# Mutations in a nanobody against an ABC transporter substrate-binding protein

Target, an ABC transporter substrate-binding protein: MKGLNVLAAASLLAPGAAQATSVAPLTLEQQARKAEVIVRVTLGTAQTVKEGDVPYLVYPLEVKEVIAGDVASLPQFGGKPALYFLQGVQDLPKLSARQDALALLYTRRLDSPVVGFNQGWYSIEDGKVKAGDAEKPLTDPAALRDALRAARGNK

Starting nanobody binder, numbered sequentially: EVQLLESGGGEVQPGGSLRLSCAASGFTISDAIMHWYRQAPGKQREWVSTILRSGRTGYASSVKGRFTISRDNAKNTLYLQMSSLRAEDTAVYYCAKQVYNDGGNTFDIYWGQGTLVTVKP

Folding the sequences together gives this model.
């Protein structure tokens, strides 16, 4: 099968036999526009859950700040908003219990609940994030929040 | 109507290889999350591998490094290349399609009929 395992933004390319398609890199503006919910959260403890024999890794969320969108529209687990990831899939965001993050999310359960598959997940460590690009990095979660709001408002 | 037809199962010696195929009809295979599952005699069905719409793949720890999921969009066919087969890989292997409903809160799973893989002791 010489066809492309082409999907997402990279479907135009016809690389050699080795490459699967992946989600193209997104700018913060593109991420902000795609996101249906933007929140600051603390992750709960992951649980493995089977739904119709499909294995999910589920992280309940403690929402600390709603930056955009309606949190009630997120999938739920145990009465809390939650992230559902298909278990064992490559390149999922690196997640751990008690982790703080600013997250750009879809409300639908797609390939990933995180915008750009894993790109819209911004871990907050020692009060800092790693966002933006090399020419214009953002390390302050509040600056990231403000940039995301501005991108959605087109101000 | 969604249909999934597995083939390529059979008997193989330990250490051998097989390639399973799943011919899909009624939908475009690259528009769905596709899985392989297996069910050994007397056991519950277990997840084996997934290929996402993006082409990203995932594997159960018991098969990682030995099995490779892939698809051929021109033939609308899903594959599972199995190598270094072991007795514990003996099972009926099922192709499965997962599609989220429009709201994204629920999904449907469409199952194939299965193809038997027997790894001789």
């Amino acid at each position: 099968m010489k066809g492309l395992n082409v999907l997402a933004a990279a479907s135009l390319l016809a690389p050699g036999a080795a490459q699967a398609t992946s989600v193209a890199p997104l700018t913060l503006e593109q991420q902000a526009r795609k996101a249906e919910v933007i929140v600051r959260v603390t992750l709960g403890t992951a649980q493995t859950v089977k739904e119709g024999d499909v294995p999910y890794l589920v992280y309940p969320l403690e929402v600390k700040e709603v930056i955009a969108g309606d949190v009630a529209s997120l999938p739920q687990f145990g009465g809390k908003p939650a992230l559902y990831f298909l278990q064992g899939v490559q390149d999922l965001p690196k997640l751990s219990a008690r982790q703080d993050a600013l997250a750009l999310l879809y409300t639908r359960r797609l390939d990933s609940p995180v915008v750009g598959f894993n790109q819209g997940w911004y871990s907050i460590e020692d009060g800092k994030v790693k966002a933006g690009d090399a020419e214009k990095p953002l390390t302050d979660p509040a600056a990231l929040r403000d940039a995301l709001r501005a991108a959605r408002g087109n101000k | 109507e969604v249909q999934l037809l597995e083939s390529g199962g059979g008997e193989v010696q330990p250490g051998g290889s097989l390639r399973l195929s799943c011919a899909a009809s009624g939908f475009t295979i690259s528009d769905a999350i596709m899985h392989w599952y297996r069910q050994a005699p007397g056991k519950q069905r277990e997840w084996v591998s997934t290929i996402l719409r993006s082409g990203r793949t995932g594997y159960a720890s018991s098969v990682k490094g030995r099995f490779t999921i892939s698809r051929d969009n021109a033939k609308n066919t899903l594959y599972l290349q199995m190598s270094s087969l072991r007795a514990e890989d003996t099972a009926v292997y099922y192709c499965a399609k997962q599609v989220y409903n429009d709201g994204g809160n629920t999904f449907d799973i469409y199952w194939g009929q299965g193809t038997l893989v027997t790894v001789k002791p």

All structures and effects on binding described here were computed, and none was measured experimentally.

## Y100D and I109F

Per the model, Y to D at position 100 with I to F at position 109 probably impaired target recognition severely. In the binder's CDR3, Y100 had hydrogen-bonded to target Y56 and lain against R109 and L110, while binder I109 had touched target V54. The variant could not be placed reliably, leaving each mutation's share unknown. The starting sequence remained the working design.

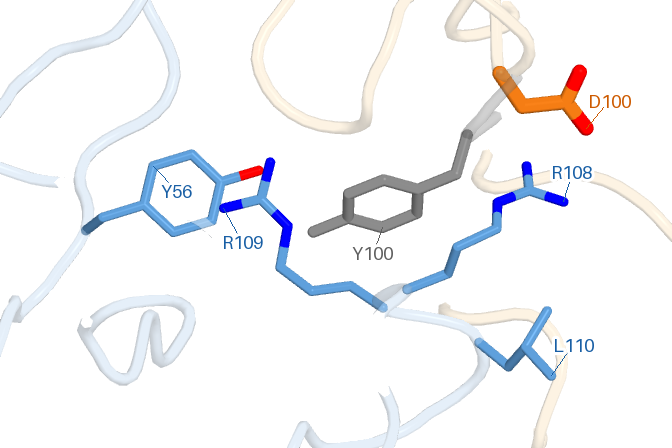
Binder mutation Y100D near target Y56, R109 and L110, with the old side chain gray, the new one orange and target residues blue. The close-ups each come from a single predicted structure, whose polar contacts are dashed; the text follows the consensus of the predictions, so the two can differ.

## G55M, Y100A and G104D

With G to M at position 55, Y to A at position 100 and G to D at position 104, predicted affinity worsened. Binder G55 had grazed target A20 and T21, and binder G104 had shared a backbone hydrogen bond with target R109. Removing the ring at position 100 may have cost packing, but no dependable structure confirmed this.

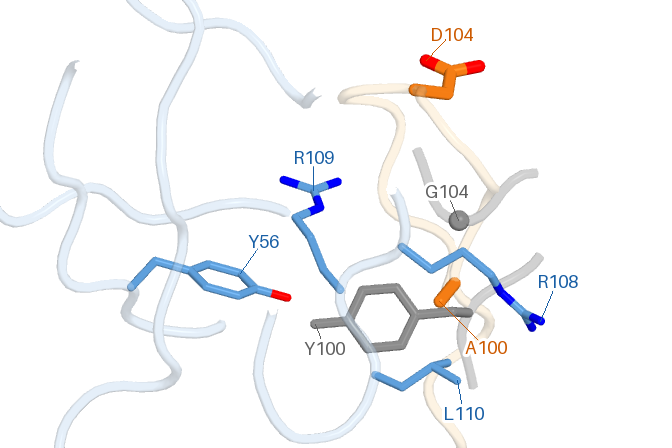
Binder mutations Y100A and G104D near target Y56, R108, R109 and L110.

## S30G, Y100T and G103S

Once S to G at position 30, Y to T at position 100 and G to S at position 103 were introduced, the modelled interaction was undermined. The smaller T100 reached target L110 but not Y56 or R109, while binder positions 30 and 103 stayed peripheral. Backbone hydrogen bonds to target G88 and R109 also disappeared. New contacts, including a bond from binder D102 to target R108, apparently did not compensate.

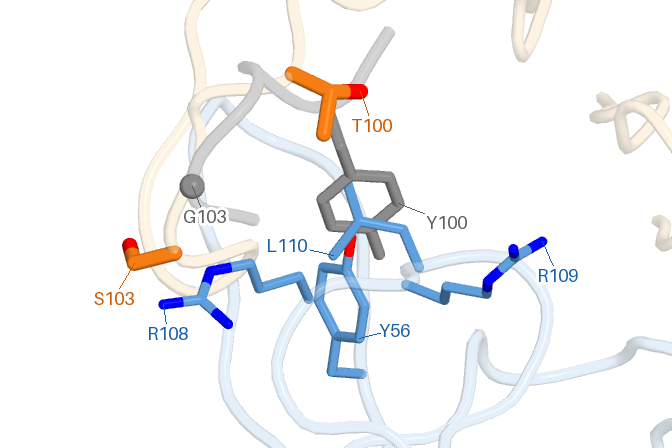
Binder mutations Y100T and G103S beside target Y56, R108, R109 and L110.

## L52Y and Y100W

The model indicated that L to Y at position 52 with Y to W at position 100 probably impaired recognition greatly. In CDR2, binder L52 had nestled among target V89, D111 and F117. Either larger side chain could have crowded the interface, although no reliable pose was obtained.

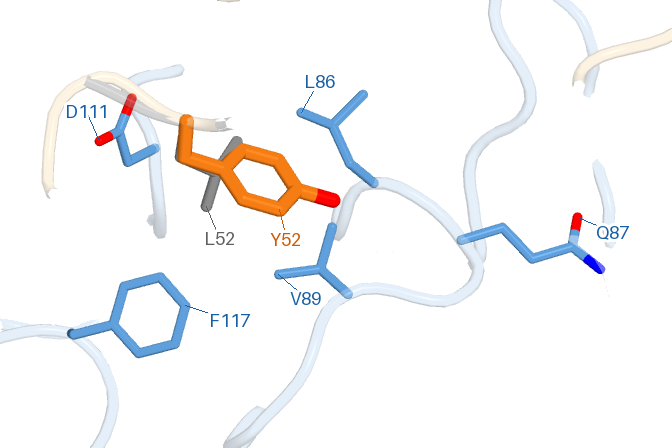
Binder mutation L52Y, overlaid on the working design's pose, among target V89, D111 and F117.

## R56L, G58L and Y100L

For R to L at position 56, G to L at position 58 and Y to L at position 100, computed affinity fell sharply. Leucine could supply neither the salt bridge from binder R56 to target D91 nor the hydrogen bond from binder Y100 to target Y56. It also added bulk where binder G58 had skimmed target G88 and V89. With the pose uncertain, these possible costs could not be separated.

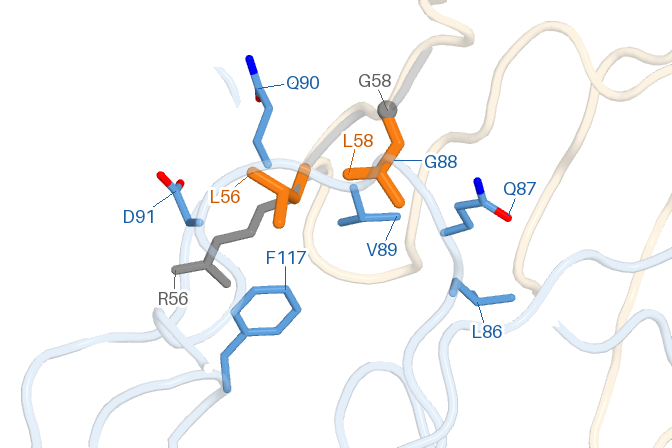
Binder mutations R56L and G58L, overlaid on the working design's pose, near target G88, V89, D91 and F117.

## S30N, R53K and Y100T

Once S to N at position 30, R to K at position 53 and Y to T at position 100 were made, the predicted interaction was badly undermined. Binder R53 had held target D111 through a salt bridge and a backbone hydrogen bond. The earlier T100 variant had suffered less, hinting that lysine's charge was no substitute for arginine's broad guanidinium group. However, the accompanying mutations differed, and no trustworthy pose emerged.

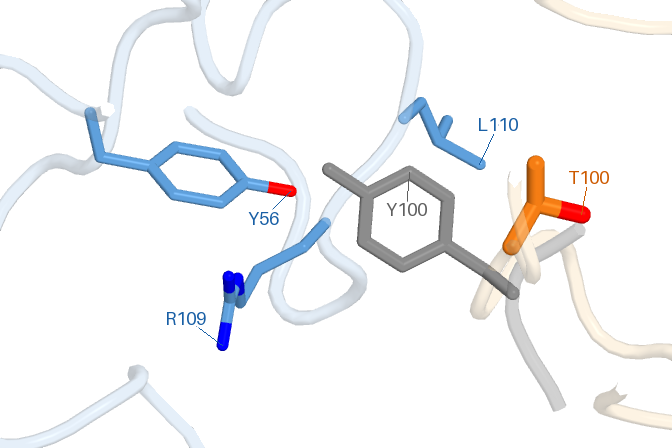
Binder mutation Y100T, overlaid on the working design's pose, beside target Y56, R109 and L110.

## S30T and G103Y

Per the model, S to T at position 30 with G to Y at position 103 probably left recognition intact. Binder position 30 still had no stable partner, and Y103, like the glycine, only brushed target R108. Both sites seemed too peripheral to matter much, and neither mutation was kept.

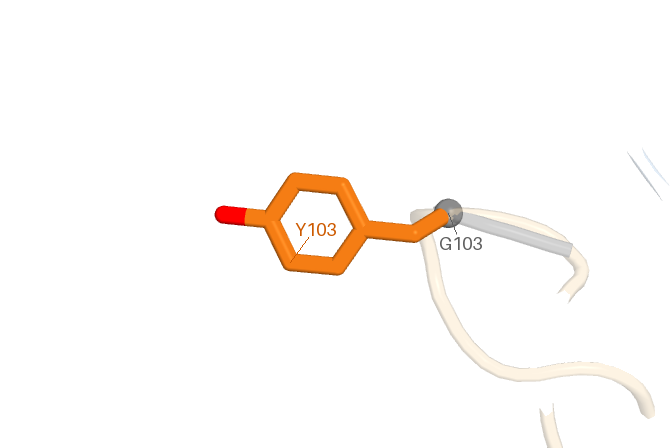
Binder mutation G103Y, with no target residue near enough to draw.

## G55N, G103Q and G104Y

With G to N at position 55, G to Q at position 103 and G to Y at position 104, expected affinity worsened. Of these binder glycines, only G104 had hydrogen-bonded to the target, at R109. Since position 103 had just accepted a large residue, crowding or backbone strain at 55 or 104 seemed likelier, though the variant's placement was unresolved.

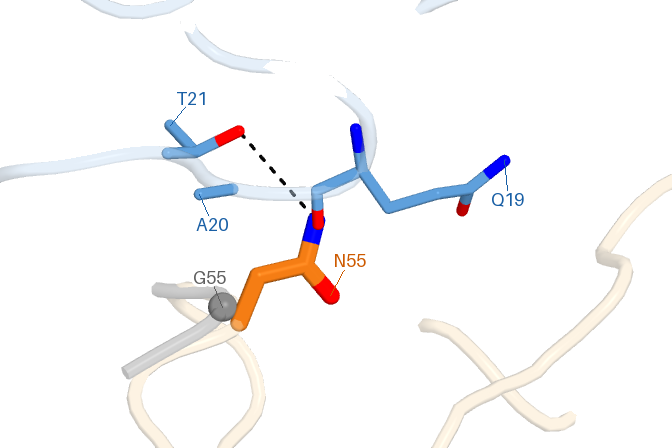
Binder mutation G55N near target Q19, A20 and T21.

## S30D, R56I and F107Y

Once S to D at position 30, R to I at position 56 and F to Y at position 107 were made, the computed interaction was roughly preserved. Binder I56 exchanged the salt bridge to target D91 for nonpolar contact with V23 and V89, retaining F117. Binder Y107 stayed against target E51 and bonded to the G52 backbone, but left V54 and Y56. Binder D30 made no lasting contact, and G104 lost its backbone bond. Gains and losses plausibly cancelled, and the working design was unchanged.

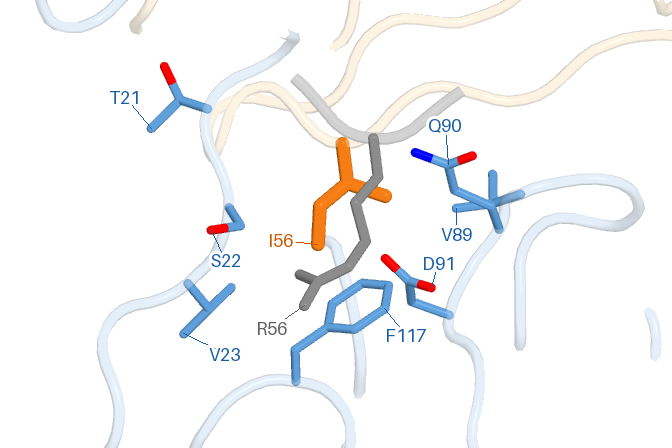
Binder mutation R56I among target V23, V89, D91 and F117.

## L52K, S54M and R56D

According to the model, L to K at position 52, S to M at position 54 and R to D at position 56 probably impaired recognition severely. Binder L52 and R56 had both leaned on target F117, and binder S54 had bonded to target D111. No credible pose resulted, but lysine near nonpolar target V89 and aspartate near acidic target D91 were both plausible penalties.

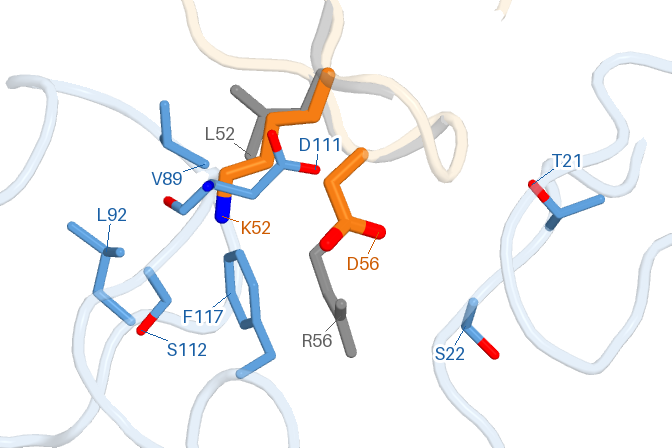
Binder mutations R56D and L52K, overlaid on the working design's pose, near target V89, D111 and F117.

## S54H, Y59S and Y100F

With S to H at position 54, Y to S at position 59 and Y to F at position 100, predicted affinity improved. Where binder S54 had offered a backbone hydrogen bond to target D111, histidine packed against V23, D111 and F117. Binder S59 lost the backbone bond to target G88, and binder F100 kept its packing against target R109 and L110 without bonding to Y56. The imidazole's added surface may have outweighed these losses, although it was not tested alone. All three mutations entered the working design.

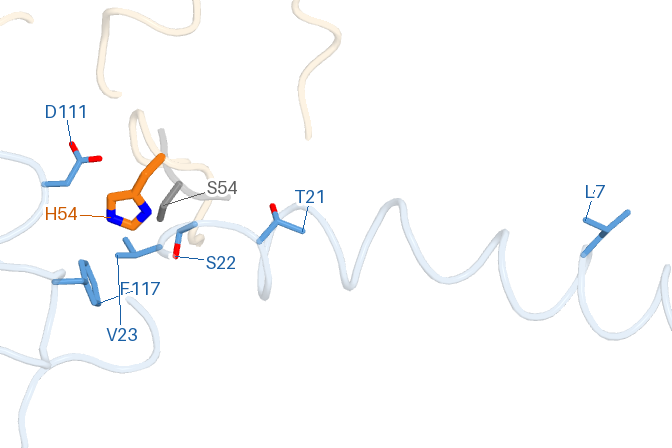
Binder mutation S54H among target V23, D111 and F117.

## R53F, G104M and F107D

Once R to F at position 53, G to M at position 104 and F to D at position 107 were introduced, the modelled interaction was greatly weakened. The binder lost the charge that had paired with target D111, its glycine beside target R109, and the ring that had covered target E51, V54 and Y56. Aspartate might also have repelled target E51, but the pose was too uncertain to tell.

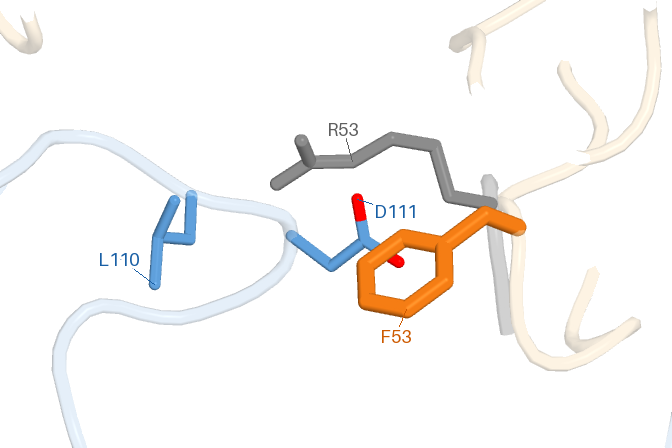
Binder mutation R53F, overlaid on the working design's pose, beside target L110 and D111.

## G104V and I109P

Per the model, G to V at position 104 with I to P at position 109 probably impaired recognition. Binder V104 lost the backbone bond to target R109, and binder P109 no longer held target V54. The nanobody shifted, separating its I33 from target L86 and its Y37 from target D53, while its T50 and F107 gained contacts. Both new residues restrict the backbone and may have reshaped CDR3.

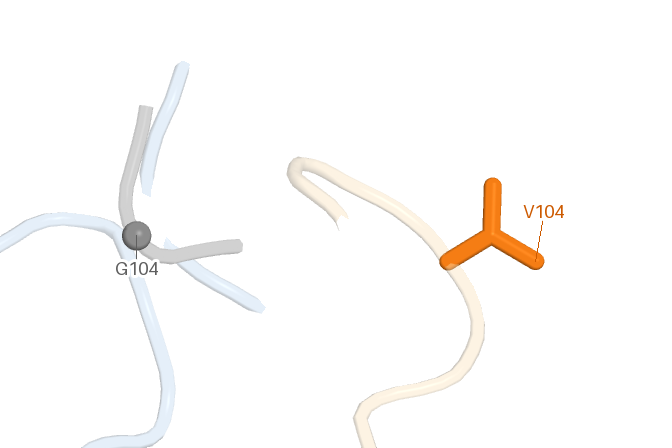
Binder mutation G104V, with the old binder overlaid on the new pose and no target residue near enough to draw.

## R53S, G104A and N105S

For R to S at position 53, G to A at position 104 and N to S at position 105, computed affinity dropped steeply. Binder G104 and N105 had both made backbone hydrogen bonds with target R109. No reliable pose was found, but every variant replacing binder R53 had fared far worse, suggesting that its salt bridge to target D111 mattered.

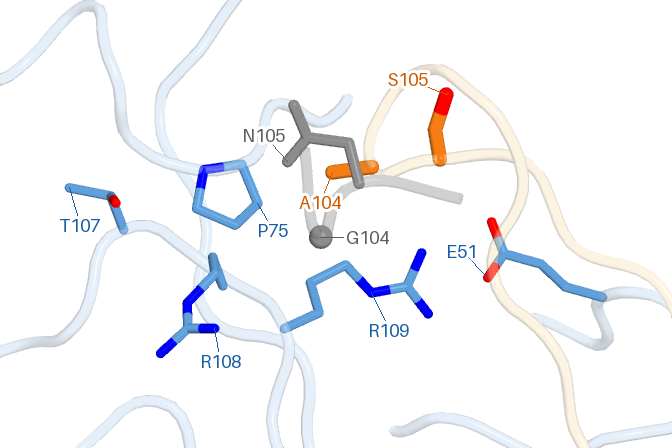
Binder mutations N105S and G104A, overlaid on the working design's pose, near target E51, P75 and R109.

## G58A and F100Y

Once G to A at position 58 and F to Y at position 100 were made, the predicted interaction was greatly strengthened. Binder A58 packed against target L86 and G88, where glycine had only skimmed the surface. The restored Y100 stayed against target R109 and gained a hydrogen bond to its backbone, but left L110. The pose shifted: binder Y37 moved from target D53 to G52, binder W47 bonded to target D53, and binder I33 left target L86. The added methyl and hydroxyl may both have favored this arrangement, and both mutations joined the working design.

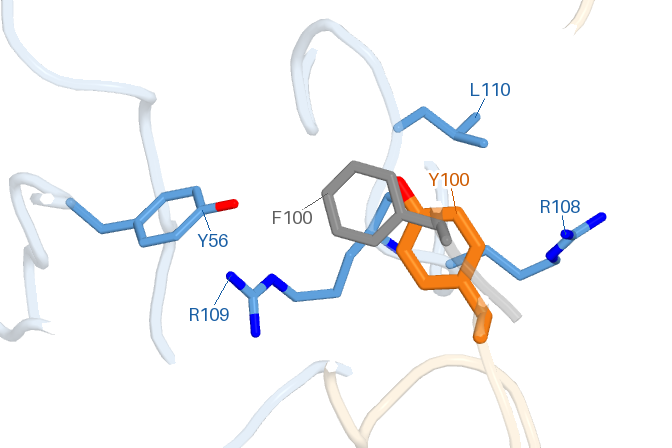
Binder mutation F100Y beside target Y56, R108, R109 and L110.

## Y100D and G104D

In the model, Y to D at position 100 with G to D at position 104 probably left recognition intact. Neither aspartate engaged the target steadily, so the tyrosine's hold on target R109 was lost. In possible compensation, binder H54 and N105 bonded to target D111 and R109, respectively, and binder T106 met target E51. Both mutations had appeared in poorer variants, suggesting that their cost depended on the pose and accompanying mutations. Neither was kept.

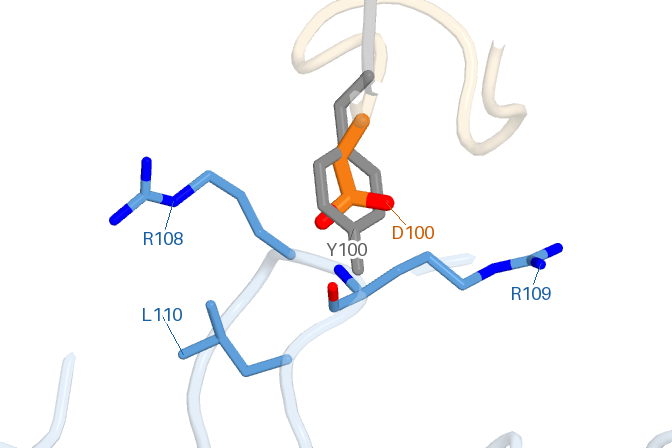
Binder mutation Y100D near target R108, R109 and L110.

## S54H, G58A and Y59S together

The best design carried S to H at position 54, G to A at position 58 and Y to S at position 59. It was predicted to bind far better than the starting nanobody, with a confidently modelled interface.

Final sequence: EVQLLESGGGEVQPGGSLRLSCAASGFTISDAIMHWYRQAPGKQREWVSTILRHGRTASASSVKGRFTISRDNAKNTLYLQMSSLRAEDTAVYYCAKQVYNDGGNTFDIYWGQGTLVTVKP

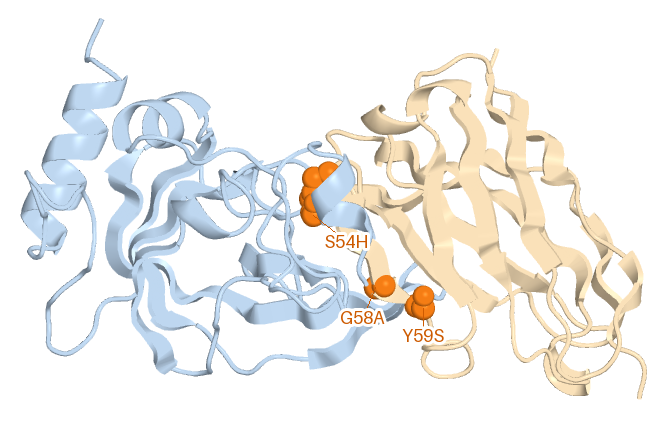
The whole final complex, with the target pale blue, the binder pale orange and side chains differing from the start as orange spheres.

The predictions favored a binder anchored through CDR2, although no mutation was tested alone. There, R53 paired with target D111, nonpolar L52 met target L86 and V89, the H54 ring covered target V23 and F117, and small A58 fitted against target L86 and G88. Binder position 56 accepted either arginine, reaching target D91, or isoleucine, using the neighboring nonpolar surface.

Framework Y37 and W47, with aromatic F107 in CDR3, covered the target stretch from E51 to Y56. Tyrosine at binder position 100 held target R109, though it appeared dispensable in the final background. Binder positions 30 and 103 offered little.

The predictions disfavored variants that replaced binder R53, put lysine or tyrosine at 52, placed aspartate at 56 or 107 near target acids, or introduced leucine at 58. Variants altering binder G55 or I109 also fared poorly, as did most altering G104.